# Point mutations in a minibinder against shikimate kinase

The starting design was a 77-residue minibinder directed at shikimate kinase from Chloroflexota. Structures and binding effects alike were computed, so even the plausible ones remain predictions.

Target sequence: MNNNVYITGFSGSGKSTSGKELAQLLERDFVDMDSEIEKLQNESIPSIFTNHGEPFFRSIETGLLDSISRKTDQIVSTGGGVPTIPENVRIMRCTGKIVCLIASVETLSQRISHHSATDGEKADRPMIVSDNQTERIRDLLEIRRESYEQADVLVDTENKSPRMIANEISKVLEL

Starting sequence: SEELSDKEKEDLIKLFKQLYKAGKEGDEDVMEQLKIFIDEDGNLPLGSDNFPEKLENGELTDEDFKEMRDFFREVFV

Modelled complex:
């Protein structure tokens, strides 16, 4: 069919970094949907929400996904909310494979806060920010669990480099 | 360097003022995903002490802005 690969998963799961590696490995085009939305709207996503509201953002998100889906051999990093909309799942299934990246709540929290990127510098945020953020992420993952489990494949990213994840996706999808 | 631009900060301030207003007013149409995080007083679980006051007075730190961005991305994007 169109042989697109749609990468889903929670914020911090590594969708864009692994997607870029996969696109390089397969010599295919890469699209980051969030970046593309900002480019097309000439506006930040927070500004889109402020000026137009969430329903408008979701409609633009689905419109972009539909546009991308008509192309072939695309590697697509989707926003975390993309698979929560049934029409988006239908579009992705009709035009390619859905790969959901997963990690532990603790790992997602760490990646979002950029804890390891500070190279052991002691920003005193892990205790307070980790508790509230970790609980928030846990609650959101439970709410979204069924949506993410609609993927064709779930790939565990725990303790794996973006290149290792890209190789695993390529192997599992036989690409 | 690595920091949010002035424009990004302005966008987050406007957004979060709207989120706090919706939380305080119990606006059911605006933010379905937000409702699970709003406490009994209409406050969001983010920021240091007096975050709503700092938001209103324009006294937010760079760390506050990073937390606001992270919260928004987790919940809405």

The binder's first helix lay along the target's Ser44 to Thr50 stretch. Its third helix and C-terminus reached target Phe10, Arg58, Gly81, Ile112 and Arg144, while an intervening loop met target Arg136 and Leu140. Each variant was compared with the parent sequence, the best design up to that point.

## Val30Ile

The binder with Val30Ile was predicted to bind about as avidly as the parent sequence, which was retained. Neither side chain made steady contact with the target from this loop position, so the extra carbon apparently had little to act on.

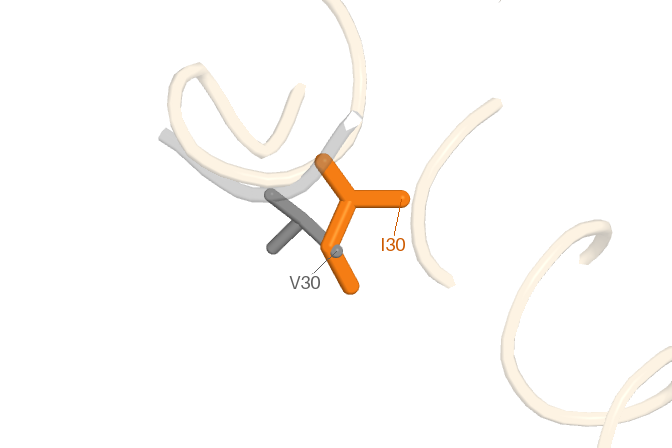
Close-up of Val30Ile, with the old side chain gray and the new one orange; target residues, blue in the close-ups, are too distant to appear here. The close-ups each come from a single predicted structure, whose polar contacts are dashed; the discussion ignores those that don't recur across predictions.

## Pro45Val

Pro45Val was expected to strengthen the complex and was carried forward. The loop proline had hydrogen-bonded through its backbone to target Arg136, whereas valine only grazed target Gln133. The pose shifted, and binder Ile36 bonded to Arg136 and packed against target Leu140, although some third-helix contacts were lost. Removing the rigid proline may have let the binder settle more favorably.

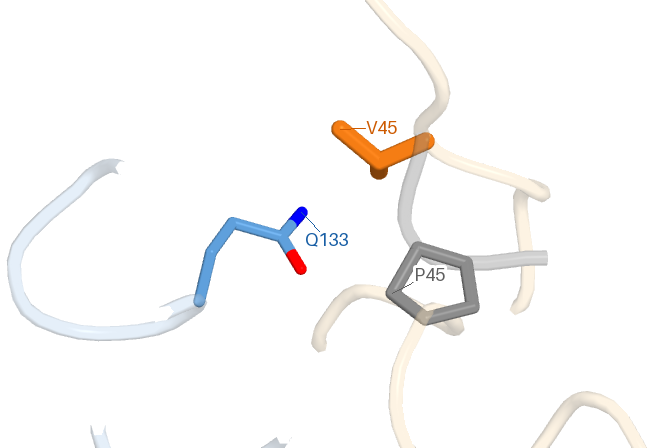
Pro45Val beside target Gln133.

## Asp11Ala

Asp11Ala was predicted to leave the binder far less able to bind and was discarded. The first-helix aspartate had hydrogen-bonded to target Ser44 and rested against target Ser47. Alanine touched target Pro46 and Ser47, but its methyl group could not replace the hydrogen bond, the likely source of the loss.

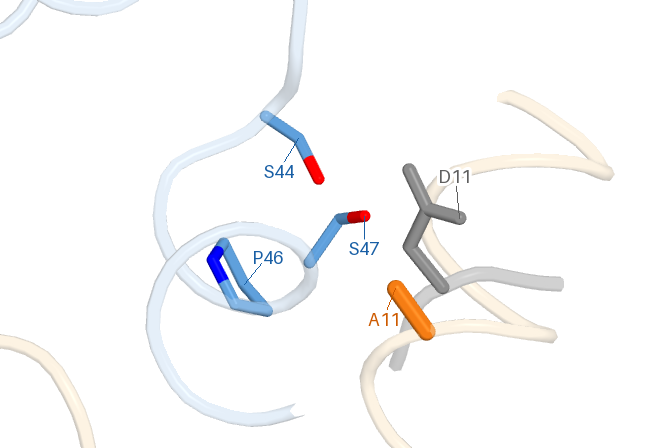
Asp11Ala with target Ser44, Pro46 and Ser47.

## Glu67Trp

The modeled complex suggested that Glu67Trp tightened binding, and it joined the parent sequence. In the third helix, glutamate had contacted target Met127 and Ile128. Tryptophan instead packed against target Ile112 and His114 and hydrogen-bonded to the Ile112 backbone, probably benefiting from a broad ring that also carries a donor. Binder Glu74 gained a salt bridge to target Arg111.

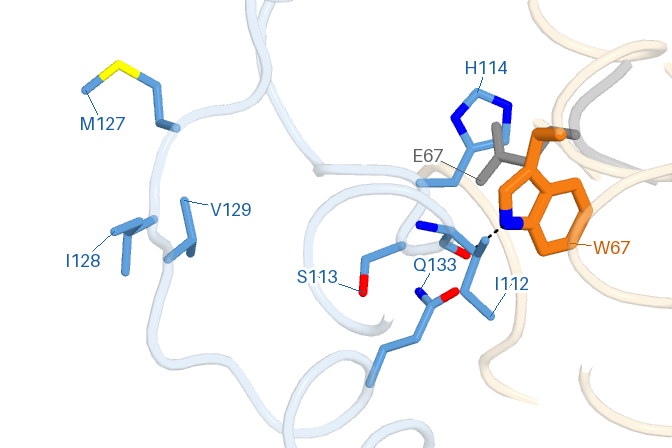
Glu67Trp among target Ile112, His114, Met127 and Ile128.

## Glu74Pro

For Glu74Pro, predicted affinity fell sharply, and the variant was dropped. The third-helix glutamate had packed against target Phe10, Ser11 and Ile112, hydrogen-bonded to the backbone of target Ser11 and Gly12, and paired with target Arg111. With proline, no reliable binding arrangement emerged. Loss of the carboxylate and distortion of the helix could both have contributed.

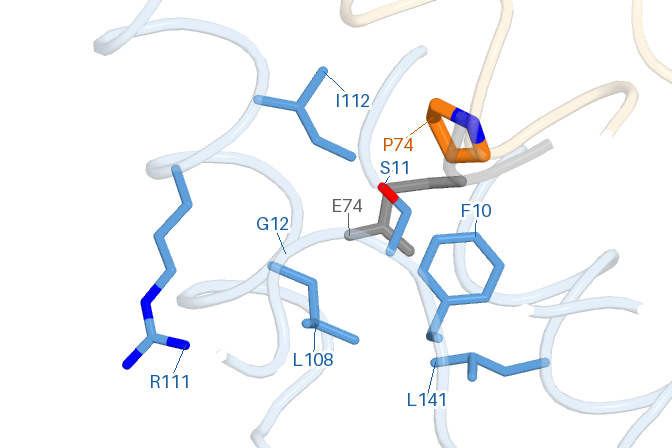
Glu74Pro with target Phe10, Ser11, Gly12, Arg111 and Ile112.

## Arg73Trp

The Arg73Trp binder was expected to bind about as avidly as the parent sequence and was not adopted. Arginine, in the third helix, had only brushed target Ser11 and Arg144. Tryptophan hydrogen-bonded to target Asp34 and packed against target Ile45 and Pro46, but binder Phe71 lost contact with target Ile137. The added contacts brought no evident net benefit.

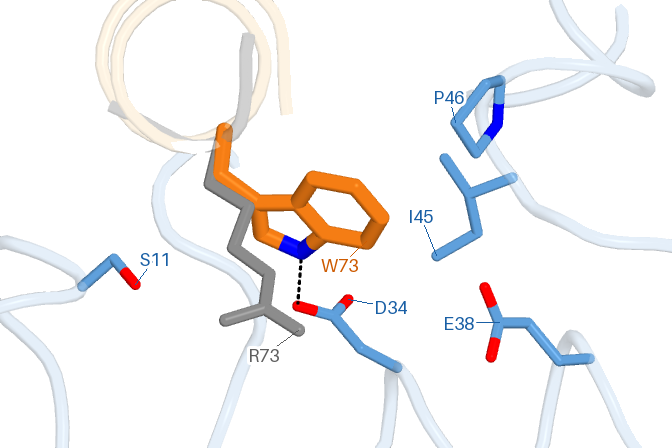
Arg73Trp near target Ser11, Asp34, Ile45 and Pro46.

## Leu15Ile

Leu15Ile was expected to weaken the complex greatly and was rejected. Both first-helix side chains packed against target Pro46, so the direct contacts did not explain the drop. Isoleucine's branching near the backbone may have suited the helix poorly, and binder Glu8 also came close to the like-charged target Glu38.

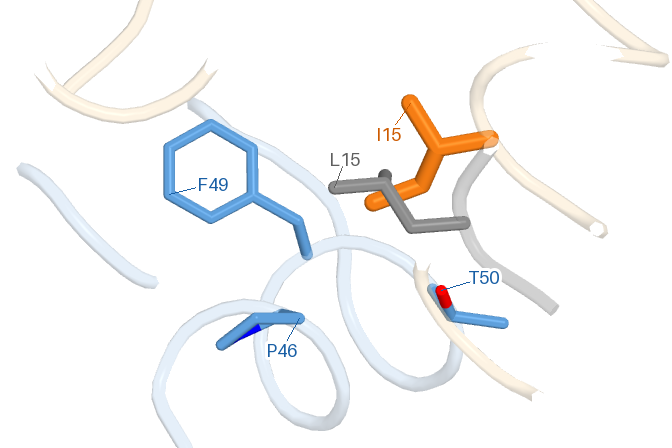
Leu15Ile facing target Pro46, Phe49 and Thr50.

## Lys14Gln

Lys14Gln was predicted to leave the binder about equally able to bind, and the parent sequence stood. Both residues made only glancing contact with target Thr50, suggesting that the charge at this first-helix position mattered little.

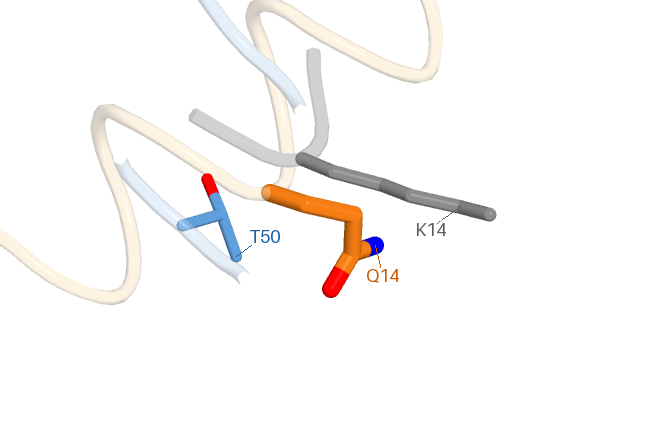
Lys14Gln beside target Thr50.

## Glu74Asp

The modeled complex indicated that Glu74Asp loosened binding, so glutamate stayed. Aspartate kept the salt bridge to target Arg111 and hydrogen-bonded to target Ser11, but lost the bond to the target Gly12 backbone and the packing against target Phe10 and Ile112. Charge alone seemed insufficient without glutamate's longer reach.

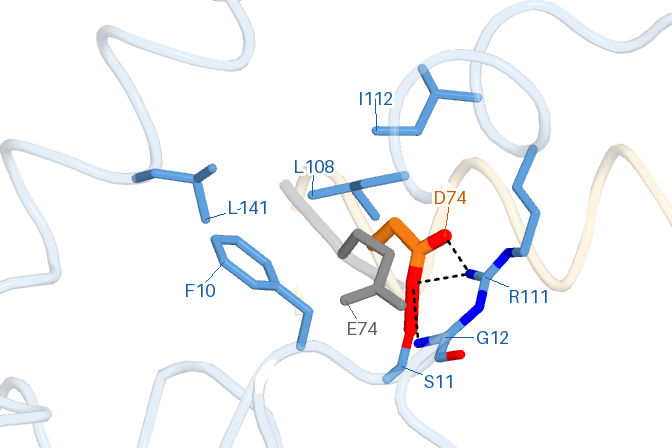
Glu74Asp with target Phe10, Ser11, Gly12, Arg111 and Ile112.

## Trp67Asp

Computed affinity declined with Trp67Asp, which was set aside. Aspartate scarcely reached target Ile112, His114 and His115. The short, charged side chain reproduced neither the ring's packing nor its hydrogen bond to the Ile112 backbone, which probably accounted for the decline.

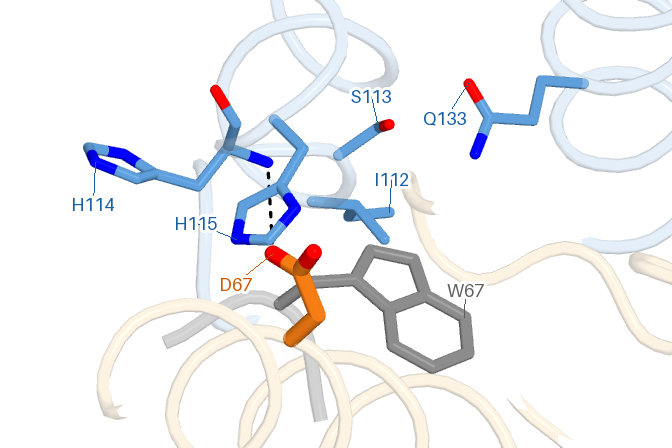
Trp67Asp near target Ile112, His114 and His115.

## Asp64Leu

The Asp64Leu binder was predicted to bind less avidly than the parent sequence and was not kept. The third-helix aspartate had hydrogen-bonded to target His114, whereas leucine packed against target Met127. The pose shifted, and binder Ile36 and Phe37 lost contacts with target Arg136. The polar link may have helped to position the binder.

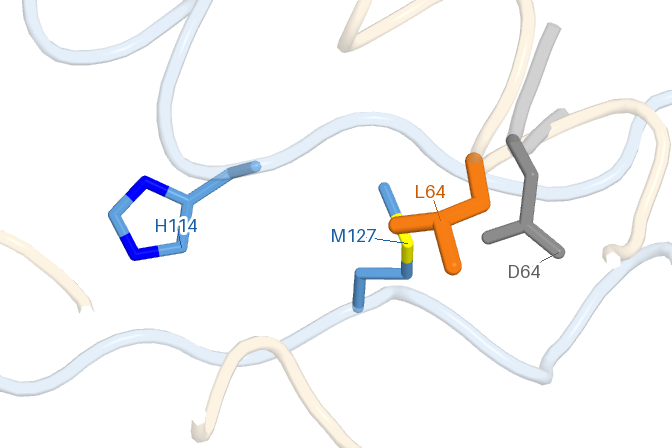
Asp64Leu with target His114 and Met127.

## Val77Asn

Val77Asn was expected to weaken the complex and was discarded. The C-terminal valine had packed against target Ile45 and Phe57, with its backbone bonded to target Arg58 and Gly81. Asparagine kept the Gly81 bond and added others to target Asp34 and Gly80, but lost the packing and the Arg58 bond. A polar amide seemed a poor substitute on this hydrophobic patch.

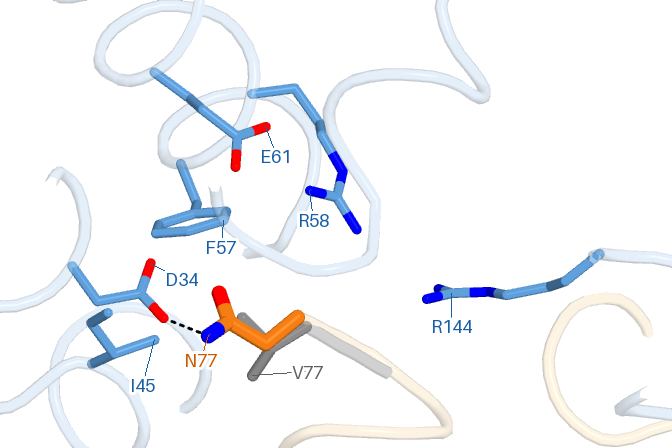
Val77Asn among target Asp34, Ile45, Phe57 and Arg58.

## Trp67Ser

Trp67Ser was predicted to leave the binder less able to bind, and tryptophan was retained. Serine hydrogen-bonded to the backbone of target Ile112 and Ser113 but lacked the packing against Ile112 and target His114. Together with the aspartate result, this suggested that the ring's bulk mattered beyond its hydrogen bond.

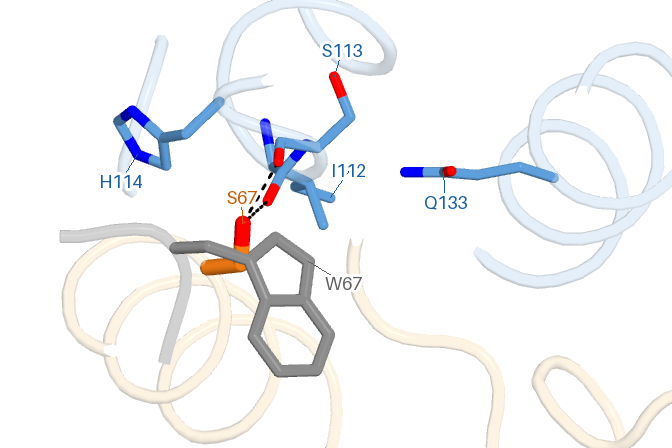
Trp67Ser with target Ile112, Ser113 and His114.

## Gln33Asn

In the modeled complex, Gln33Asn tightened binding, and the variant became the parent sequence. The loop glutamine had lain just within reach of target Glu54 and Leu140, whereas asparagine packed against Leu140. Nearby, binder Met31 gained packing against target Phe49 and the backbone of binder Glu32 bonded to Glu54, although binder Phe37 left Leu140. The shorter side chain may have seated the loop better.

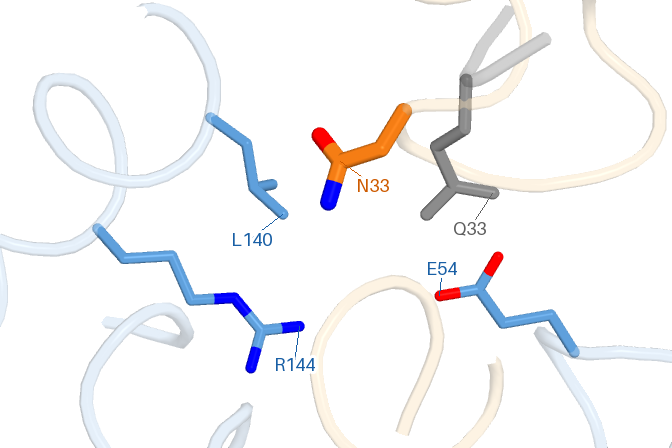
Gln33Asn near target Glu54, Leu140 and Arg144.

## Phe71Lys

Predicted affinity fell steeply for Phe71Lys, which was rejected. The third-helix phenylalanine had made only slight contact with target Ile112, while lysine packed against it and bonded to its backbone. However, the pose shifted, and binder Met31, Glu32 and Asn33 lost their recently gained contacts. The aromatic ring may have supported the binder's own structure.

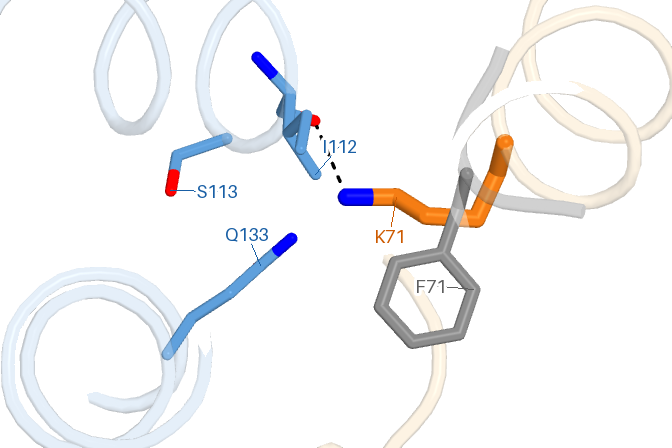
Phe71Lys with target Ile112, Ser113 and Gln133.

## Val77Leu

The Val77Leu binder was expected to bind about as avidly as the parent sequence, so valine stayed. Leucine preserved the backbone bonds to target Arg58 and Gly81 and extended the packing from target Phe57 to Ile45 and Phe49. The patch apparently accepted either aliphatic side chain without rewarding extra size.

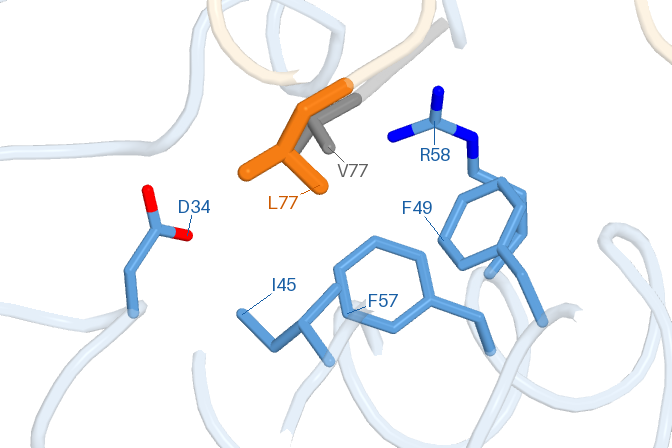
Val77Leu among target Ile45, Phe49, Phe57 and Arg58.

## Asp70Leu

Asp70Leu was expected to weaken the complex and was not adopted. The third-helix aspartate had merely skimmed target Ile112, whereas leucine packed against target Phe10, Ile112 and Leu140. The pose shifted, and binder Met31, Glu32 and Asn33 lost contacts, a cost that appeared to outweigh the new packing.

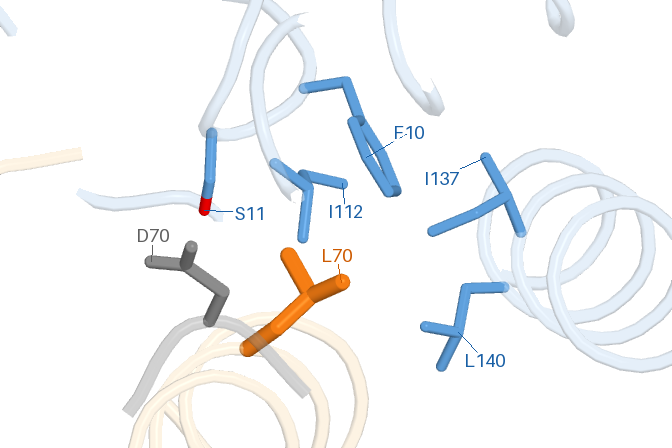
Asp70Leu with target Phe10, Ile112 and Leu140, the old binder overlaid on the new pose.

## Final design

The best design carried Gln33Asn+Pro45Val+Glu67Trp. It was predicted to bind far better than the starting design, with a confidently modeled interface.

Final sequence: SEELSDKEKEDLIKLFKQLYKAGKEGDEDVMENLKIFIDEDGNLVLGSDNFPEKLENGELTDEDFKWMRDFFREVFV

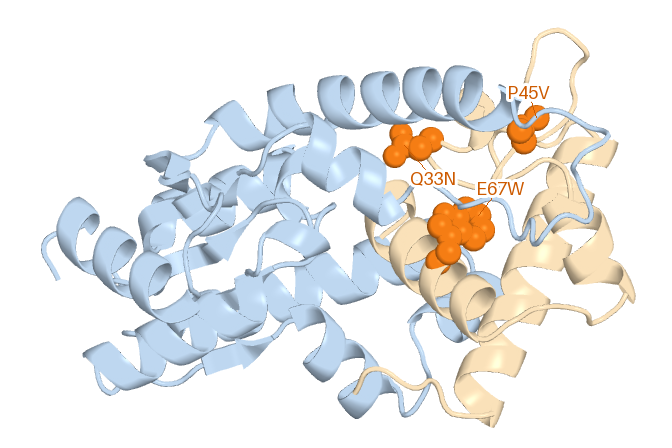
The final complex, with the target pale blue, the binder pale orange and the mutated side chains as orange spheres.

## What the target wants from a binder

In the binder's third helix, the predictions favored glutamate at position 74, long enough to reach the backbone of target Ser11 and Gly12, and a large aromatic donor at 67, beside target Ile112 and His114. They also favored Asp64 bonding to His114 and phenylalanine at 71. At the C-terminus, valine or leucine at 77 suited the patch around target Phe57.

In the first helix, the predictions favored Asp11 bonding to target Ser44 and Leu15 against target Pro46. In the binder's loops, asparagine at 33 and valine at 45 were preferred, probably for how they seated their neighbors. Positions 14, 30 and 73 tolerated the one mutation tried at each.

The predictions argued against alanine at 11, isoleucine at 15, small residues at 67, proline or aspartate at 74 and asparagine at 77. They also disfavored leucine at 64 or 70 and lysine at 71, each of which made new local contacts while shifting the binder and breaking loop contacts elsewhere.